# Fitting a minibinder to a TnsA endonuclease domain

An arginine projects from a helix on the target, offering a charged tip for hydrogen bonds and a long stem for hydrophobic packing. It belongs to a TnsA endonuclease N-terminal domain-containing protein from Flavobacteriaceae bacterium CG_4_9_14_3_um_filter_33_16. Our 63-residue minibinder approaches it with an opening loop and two helices. Every structure and binding outcome here is computed, not measured.

Target: MKKPKFSRGEFIPKNPEKYIGTYPIIYRSSWELVLMHRCDQHPNIQKWASESIKIPYWNPYKKGAPGIPNTIYIPDFLMQYIDKNGKQHVDIVEIKPLNQTVREKARGTRNKILLSINKMKWKTAQKWCAARGYRFRIMTERDMFAQLTGTKRKKRK

Starting binder: MFFDFDAEFMLEMIANLRRMIRRVASSPGASSRESKKQLRHYRRLFRFFRRAYRRAKRRERRR

The two are predicted to dock like this:
């Protein structure tokens, strides 16, 4: 099955009362658009936001003192939802398509720098979420369509 | 959980994409390059979810 390619656009929710982020709501990939529709329409998702959380982190390839935050990470989504047991959760979600993951593991100095920056980003985001009782998740299209492929995957940390 | 997209969600996405296509196609700027590009992308997604729905229904029947 060929993966859809997509440009950016504005998302208009049918249930704007669920949205708690900034406007305009912009999707930058097909998978973001799909997840926006899920957030908007799924009854267990109570509140959601797009590109609305700023997490300071240290990028070692930028000017500044080591370990002192010098830039900002903006995750793709925040989602407040009720699980199957009735318990409330807040997830901070980054969508990372599988082809982007493969490219970052490719050889080359620039790709190693990108991987290192992403590791710093994700580590900081996990700590930021843990301090607030939130969960940080990185999702691929495989995670979204697990039932379609017939593959069940255990969640990786 | 809500990230495991099933046949019901595929069907909802098909409906959503039909509405989005109709909205862009009926707008005053529908013939513009930007609108035509967006319609092509929505139509590709529509076909993707239609195929995904059919695949999901076949799996349900084999179970």
């Amino acid at each position: 099955m060929k993966k859809p390619k997509f440009s950016r656009g504005e998302f208009i929710p049918k249930n704007p009362e669920k949205y708690i982020g900034t406007y305009p709501i912009i999707y930058r990939s097909s998978w973001e658009l799909v997840l926006m529709h899920r957030c908007d329409q799924h009854p267990n998702i109570q509140k959601w936001a797009s590109e609305s959380i700023k997490i300071p982190y240290w990028n070692p390839y930028k000017k500044g003192a080591p370990g002192i935050p010098n830039t900002i990470y903006i995750p793709d989504f925040l989602m407040q939802y009720i699980d199957k047991n009735g318990k409330q959760h807040v997830d901070i979600v980054e969508i990372k398509p599988l082809n982007q993951t493969v490219r970052e593991k490719a050889r080359g100095t620039r790709n190693k720098i990108l991987l290192s920056i992403n590791k710093m980003k994700w580590k900081t985001a996990q700590k930021w979420c843990a301090a607030r009782g939130y969960r940080f998740r990185i999702m691929t299209e495989r995670d979204m369509f697990a039932q379609l492929t017939g593959t069940k995957r255990k969640k990786r940390k | 959980m809500f990230f495991d997209f099933d046949a019901e969600f595929m069907l909802e996405m098909i409906a959503n994409l039909r509405r989005m296509i109709r909205r862009v196609a009926s707008s005053p700027g529908a013939s513009s390059r930007e609108s035509k590009k967006q319609l092509r992308h929505y139509r590709r997604l529509f076909r993707f979810f239609r195929r995904a729905y059919r695949r999901a229904k076949r799996r349900e029947r084999r179970r």

That arginine is target Arg38. Substitutions always refer to the binder, and each variant is built on, and compared with, the running best.

## The opening loop and helix flanks

Problem: Binder Phe2 packs against target His42, Ile45, Met79 and Tyr81, and Phe5 against target Val34, Arg38, Met144 and Phe145. Would Phe2Leu with Phe5Val be a predicted step backward?

Solution: Yes, a large one. No reliable pose emerges. Smaller aliphatic side chains probably cannot cover the surface those rings occupy.

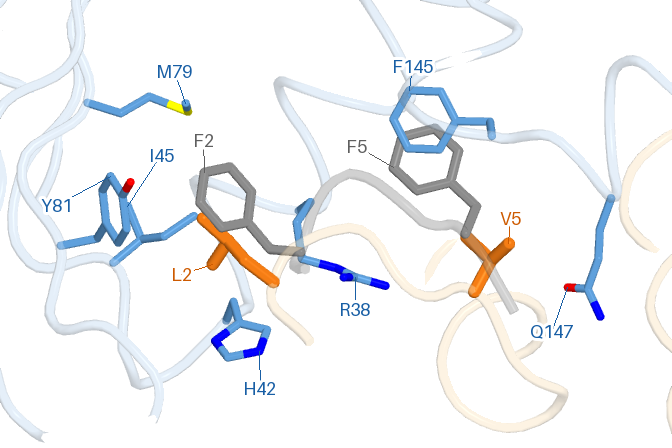
Phe2Leu and Phe5Val near target Arg38, Ile45, Tyr81 and Phe145, with old side chains gray, new ones orange and target residues blue. Only one of the repeated predictions is pictured each time, with dashes for its possible hydrogen bonds; the text follows the consensus of the predictions, so the two can differ.

Problem: Binder Phe2 also hydrogen-bonds to target Arg38 through its backbone, while Leu45 rests on target Pro4 and Ser30. Would Phe2Gln with Leu45Phe bind better or worse in the model?

Solution: Far worse, with no trustworthy placement. Polar glutamine may suit the hydrophobic patch poorly, or the added ring may crowd the second helix.

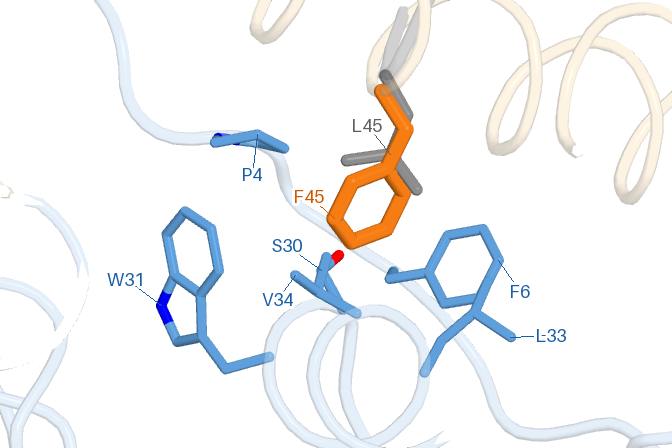
Leu45Phe laid onto the earlier pose, near target Pro4, Ser30 and Val34.

Problem: Binder Arg23 has no lasting target contact, and Arg44 only grazes target Lys5. Is Arg23Lys with Arg44Lys predicted to be better, worse or a tie?

Solution: Much worse, and the docking becomes uncertain. Both substitutions preserve charge, and the contacts do not explain the loss.

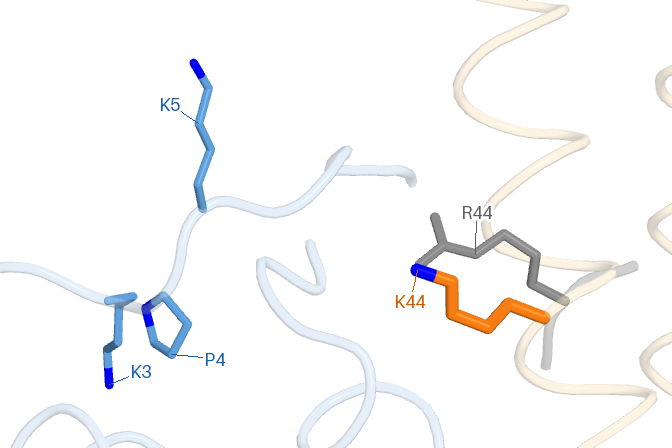
Arg44Lys beside target Lys3, Pro4 and Lys5.

## Along the target's central helix

Problem: Binder Phe9 covers target Val34 and Arg38, and Glu12 hydrogen-bonds to target Gln41. How is predicted binding affected by Phe9Gly with Glu12Phe?

Solution: Very negatively, leaving no dependable pose. Glycine removes a ring and tends to loosen helices, while phenylalanine cannot make glutamate's hydrogen bond. Either could be responsible.

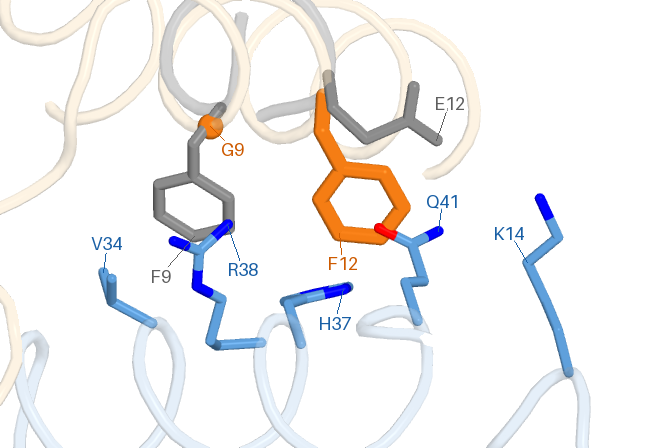
Phe9Gly and Glu12Phe laid onto the earlier pose, near target Val34, Arg38 and Gln41.

Problem: Binder Asn16 hydrogen-bonds to target His37 and Gln41. Does Asn16Glu enhance predicted binding?

Solution: No, it reduces it sharply, and the model cannot place the binder with confidence. A longer, charged side chain may fit poorly where the small, neutral amide sits.

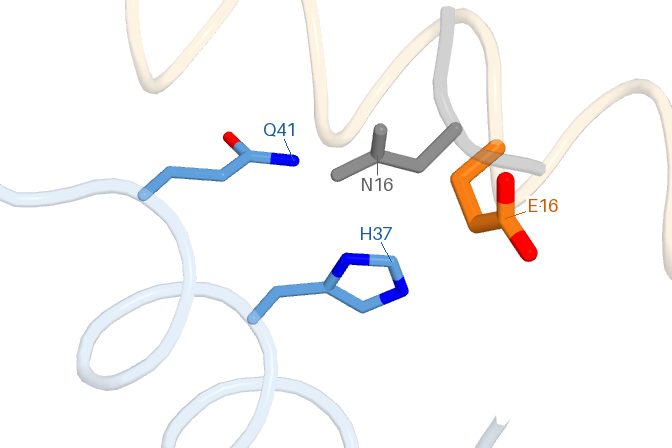
Asn16Glu beside target His37 and Gln41.

## Across both binder helices

Problem: Binder Lys37, in the second helix, makes no steady contact with the target. Would Lys37Tyr set predicted binding back?

Solution: Yes, it worsens, and the pose is uncertain. With no contact to lose, the cause is unclear.

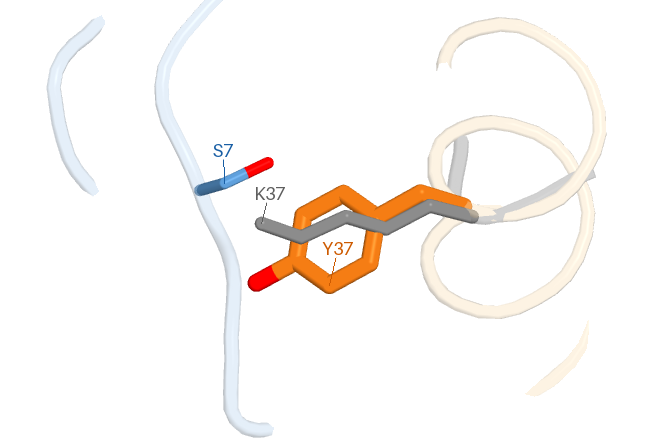
Lys37Tyr laid onto the earlier pose, near target Ser7.

Problem: Binder Glu12 bonds to target Gln41, while Arg51 brushes target Met1 and Lys2. Would Glu12His with Arg51His be expected to bind better or worse than the running best?

Solution: Worse. His12 packs against and hydrogen-bonds to target His37, but binder Asn16 loses its bond there, and His51 finds no steady partner. Binder Phe5 also leaves target Val34. These losses may outweigh new packing on target Leu148.

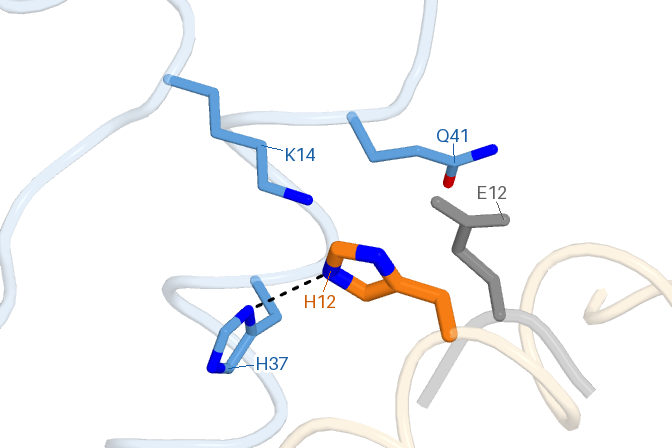
Glu12His near target Lys14, His37 and Gln41.

Problem: Binder Phe48 lies against target Met1, Pro4, Trp31 and Phe145, and Glu12 still holds target Gln41. Which tag fits the prediction for Glu12His with Phe48Leu: better, worse or tie?

Solution: Better, and both substitutions carry forward. The pose shifts, bringing Leu48 onto target Leu148 and Thr149. His12 bonds to target His37, and binder Phe5 gains a backbone hydrogen bond to target Gln147. The smaller leucine may let the binder reseat. Since Glu12His appears in both a loss and a gain, its companion seems to matter, though neither substitution is tested alone.

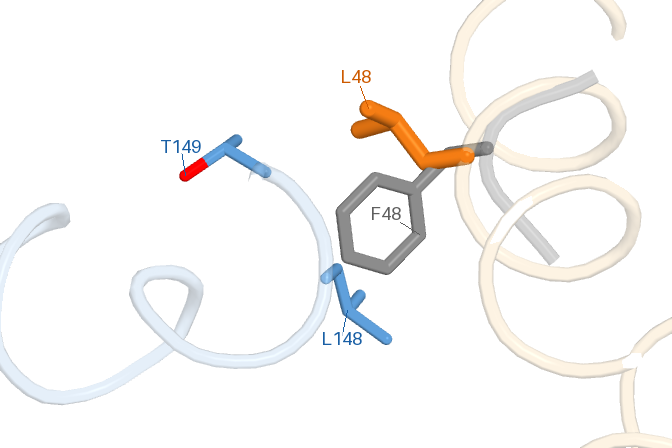
Phe48Leu near target Leu148 and Thr149, with the old binder laid onto the new pose.

## Around target His37 and Arg38

Problem: Binder Phe9 now packs on target His37, Arg38 and Gln41, and Met13 on target Val34 and His37. What do Phe9Trp and Met13Gln do to modelled binding?

Solution: They harm it greatly, and no convincing pose remains. Tryptophan may be too bulky, or glutamine too polar beside the target's valine.

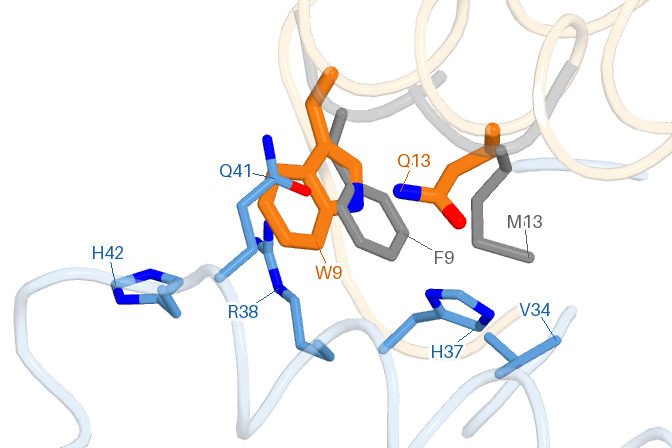
Phe9Trp and Met13Gln laid onto the earlier pose, near target Val34, His37 and Arg38.

Problem: Binder Asp4 makes a backbone hydrogen bond to target Arg38, while His12 bonds to target His37 and packs on Gln41. Does Asp4Tyr with His12Arg strengthen predicted binding?

Solution: No, it weakens it. Tyr4 keeps the backbone bond, but Arg12 merely skims target Gln41. The pose shifts and the loop loses packing on target Met139 and Asp143. Adding net positive charge near target arginines may also hurt.

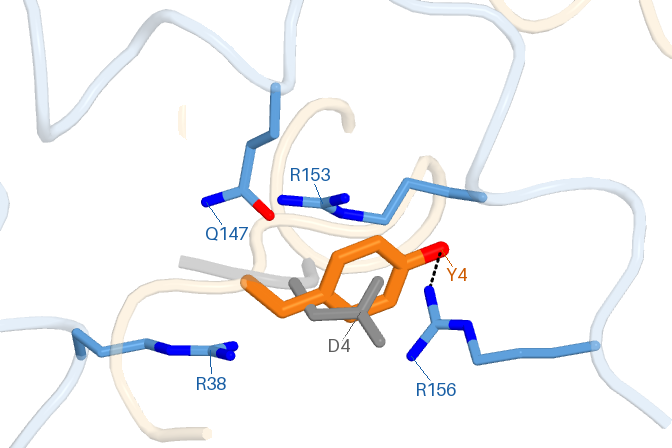
Asp4Tyr among target Arg38, Gln147, Arg153 and Arg156.

Problem: Binder Met13 sits against target Val34 and His37, whereas Glu34 has no regular partner. Would Met13Leu with Glu34Val be a step backward in the model?

Solution: Yes, a long way back, with no reliable pose. Branched leucine may fit less well than flexible methionine, though valine could also unsettle the second helix.

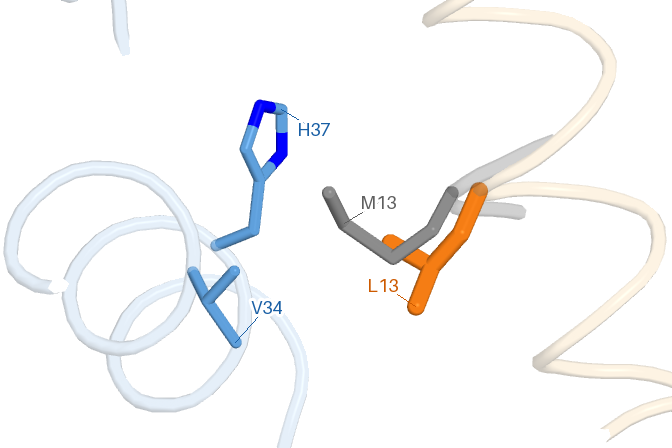
Met13Leu laid onto the earlier pose, beside target Val34 and His37.

## From target Ser30 to the strands

Problem: Binder His41 begins on target Ser7 but has no steady contact in the running best. Would His41Asp be predicted to bind better or worse?

Solution: Far better, and it carries forward. Asp41 hydrogen-bonds to target Ser30, and binder Asp4 gains a salt bridge with target Arg153. This lone substitution earns the credit. Ser30 lies at the start of a helix, where exposed backbone NH groups welcome a carboxylate, which probably explains the fit.

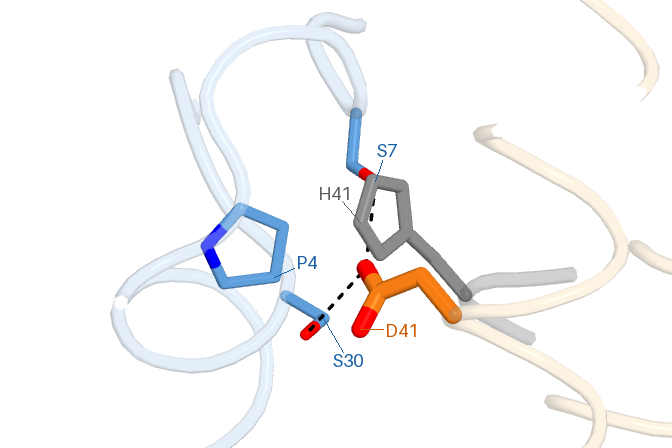
His41Asp near target Pro4, Ser7 and Ser30.

Problem: Binder Phe3 packs on target Leu35, Met139, Asp143 and Met144, and Glu34 remains unpartnered. Does the model call Phe3Tyr with Glu34Asp better, worse or a tie?

Solution: A tie, so the running best stays. In a shifted pose, Tyr3 hydrogen-bonds to target Asp91, while Asp34 finds no partner. Binder Phe2 and Met20 lose packing on target Met139 and Tyr27, respectively, perhaps offsetting the gains.

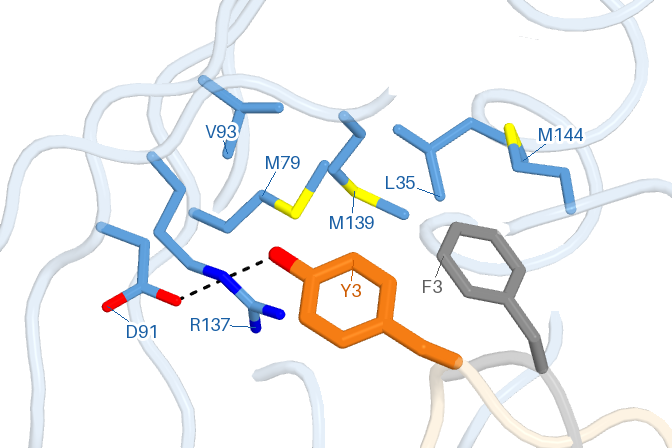
Phe3Tyr among target Leu35, Asp91, Arg137 and Met139.

Problem: Binder Phe2 contacts target Ile45, Met79, Tyr81 and Met139, while Leu45 covers target Ser30, Val34 and Phe145. How does computed binding respond to Phe2Tyr with Leu45Met?

Solution: Positively, and both are kept. Tyr2 stays on target Ile45 and Tyr81, and Met45 retains leucine's partners. Binder Asp41 adds a bond to the backbone of target Ser30, and Phe9 reaches target Val34. Flexible methionine may let the helix settle, but the two substitutions' contributions cannot be separated.

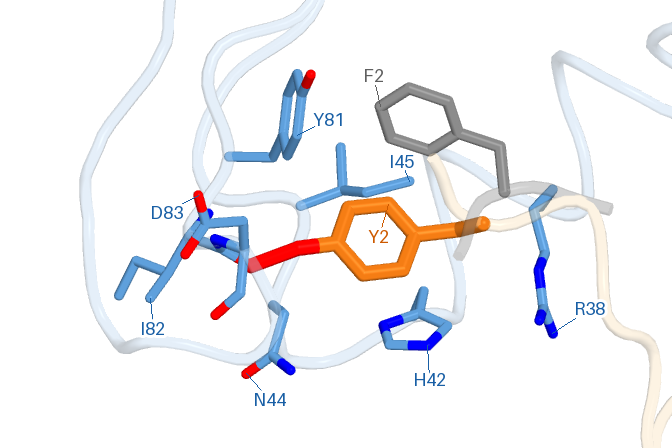
Phe2Tyr near target Arg38, Ile45 and Tyr81.

## The connecting loop and interface rim

Problem: Binder Gly29 lies between the helices, without a steady target contact. Does Gly29Glu improve predicted binding?

Solution: No, it is essentially unaltered, and the substitution is dropped. Glu29 also lacks a partner and probably faces solvent.

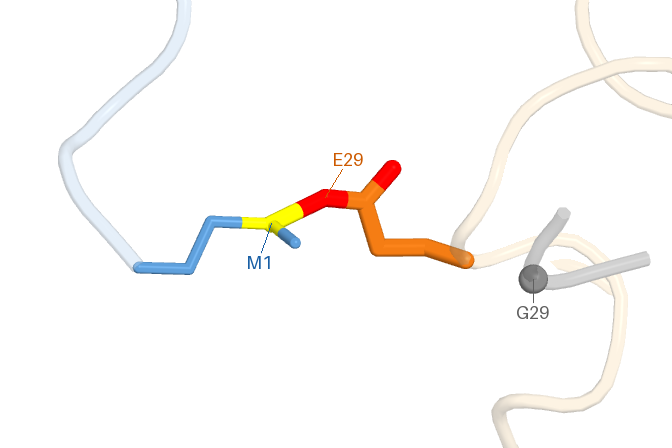
Gly29Glu with target Met1.

Problem: Binder Asn16 now only grazes target His37, and Tyr42 lightly touches target Tyr27 and Ser30. Would Asn16Val with Tyr42Phe be a predicted setback?

Solution: No, more like standing still, and neither is kept. Val16 packs on target His37, and Phe42 on target Tyr27 and Ser30. Binder Met20, however, loses target Tyr27 and Leu33, so the changes may cancel.

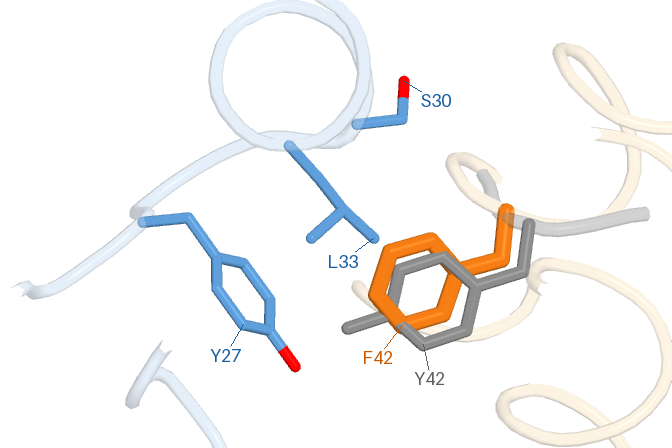
Tyr42Phe near target Tyr27, Ser30 and Leu33.

## The whole interface

The best design carries Phe2Tyr, Glu12His, His41Asp, Leu45Met and Phe48Leu. It is predicted to bind far better than the start, with a confidently modelled interface.

Final binder: MYFDFDAEFMLHMIANLRRMIRRVASSPGASSRESKKQLRDYRRMFRLFRRAYRRAKRRERRR

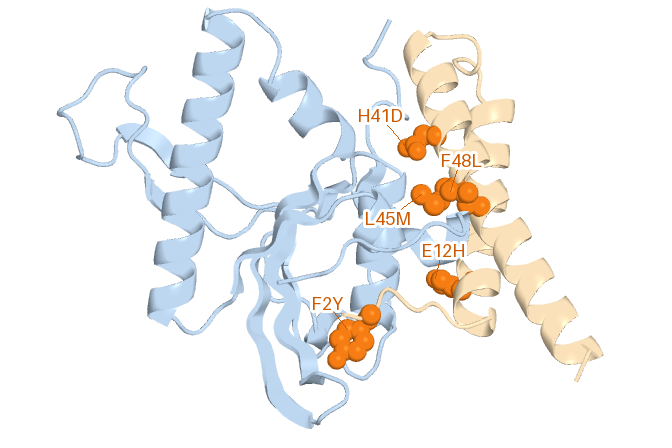
The final complex, with the target pale blue, the binder pale orange and side chains that differ from the start as orange spheres.

The predictions favor aromatic rings at binder positions 2, 3, 5 and 9, covering target Ile45, Tyr81, Leu35, Val34 and Arg38. Along the target's central helix, they favor Met13 for packing and, in the final pose, His12 for hydrogen bonds to target His37 and Gln41. The binder's second helix suits moderately sized hydrophobic residues: Met45 against target Val34 and Phe145, and Leu48 against target Leu148 and Thr149. The clearest preference is for aspartate at binder position 41, facing target Ser30, while binder Asp4 pairs with target Arg153.

The predictions argue against glutamate at binder position 16 and tyrosine at 37, at least in the starting design. They also discourage removing the rings at 2 and 5, resizing Phe9 or replacing Met13, although that evidence comes from paired substitutions.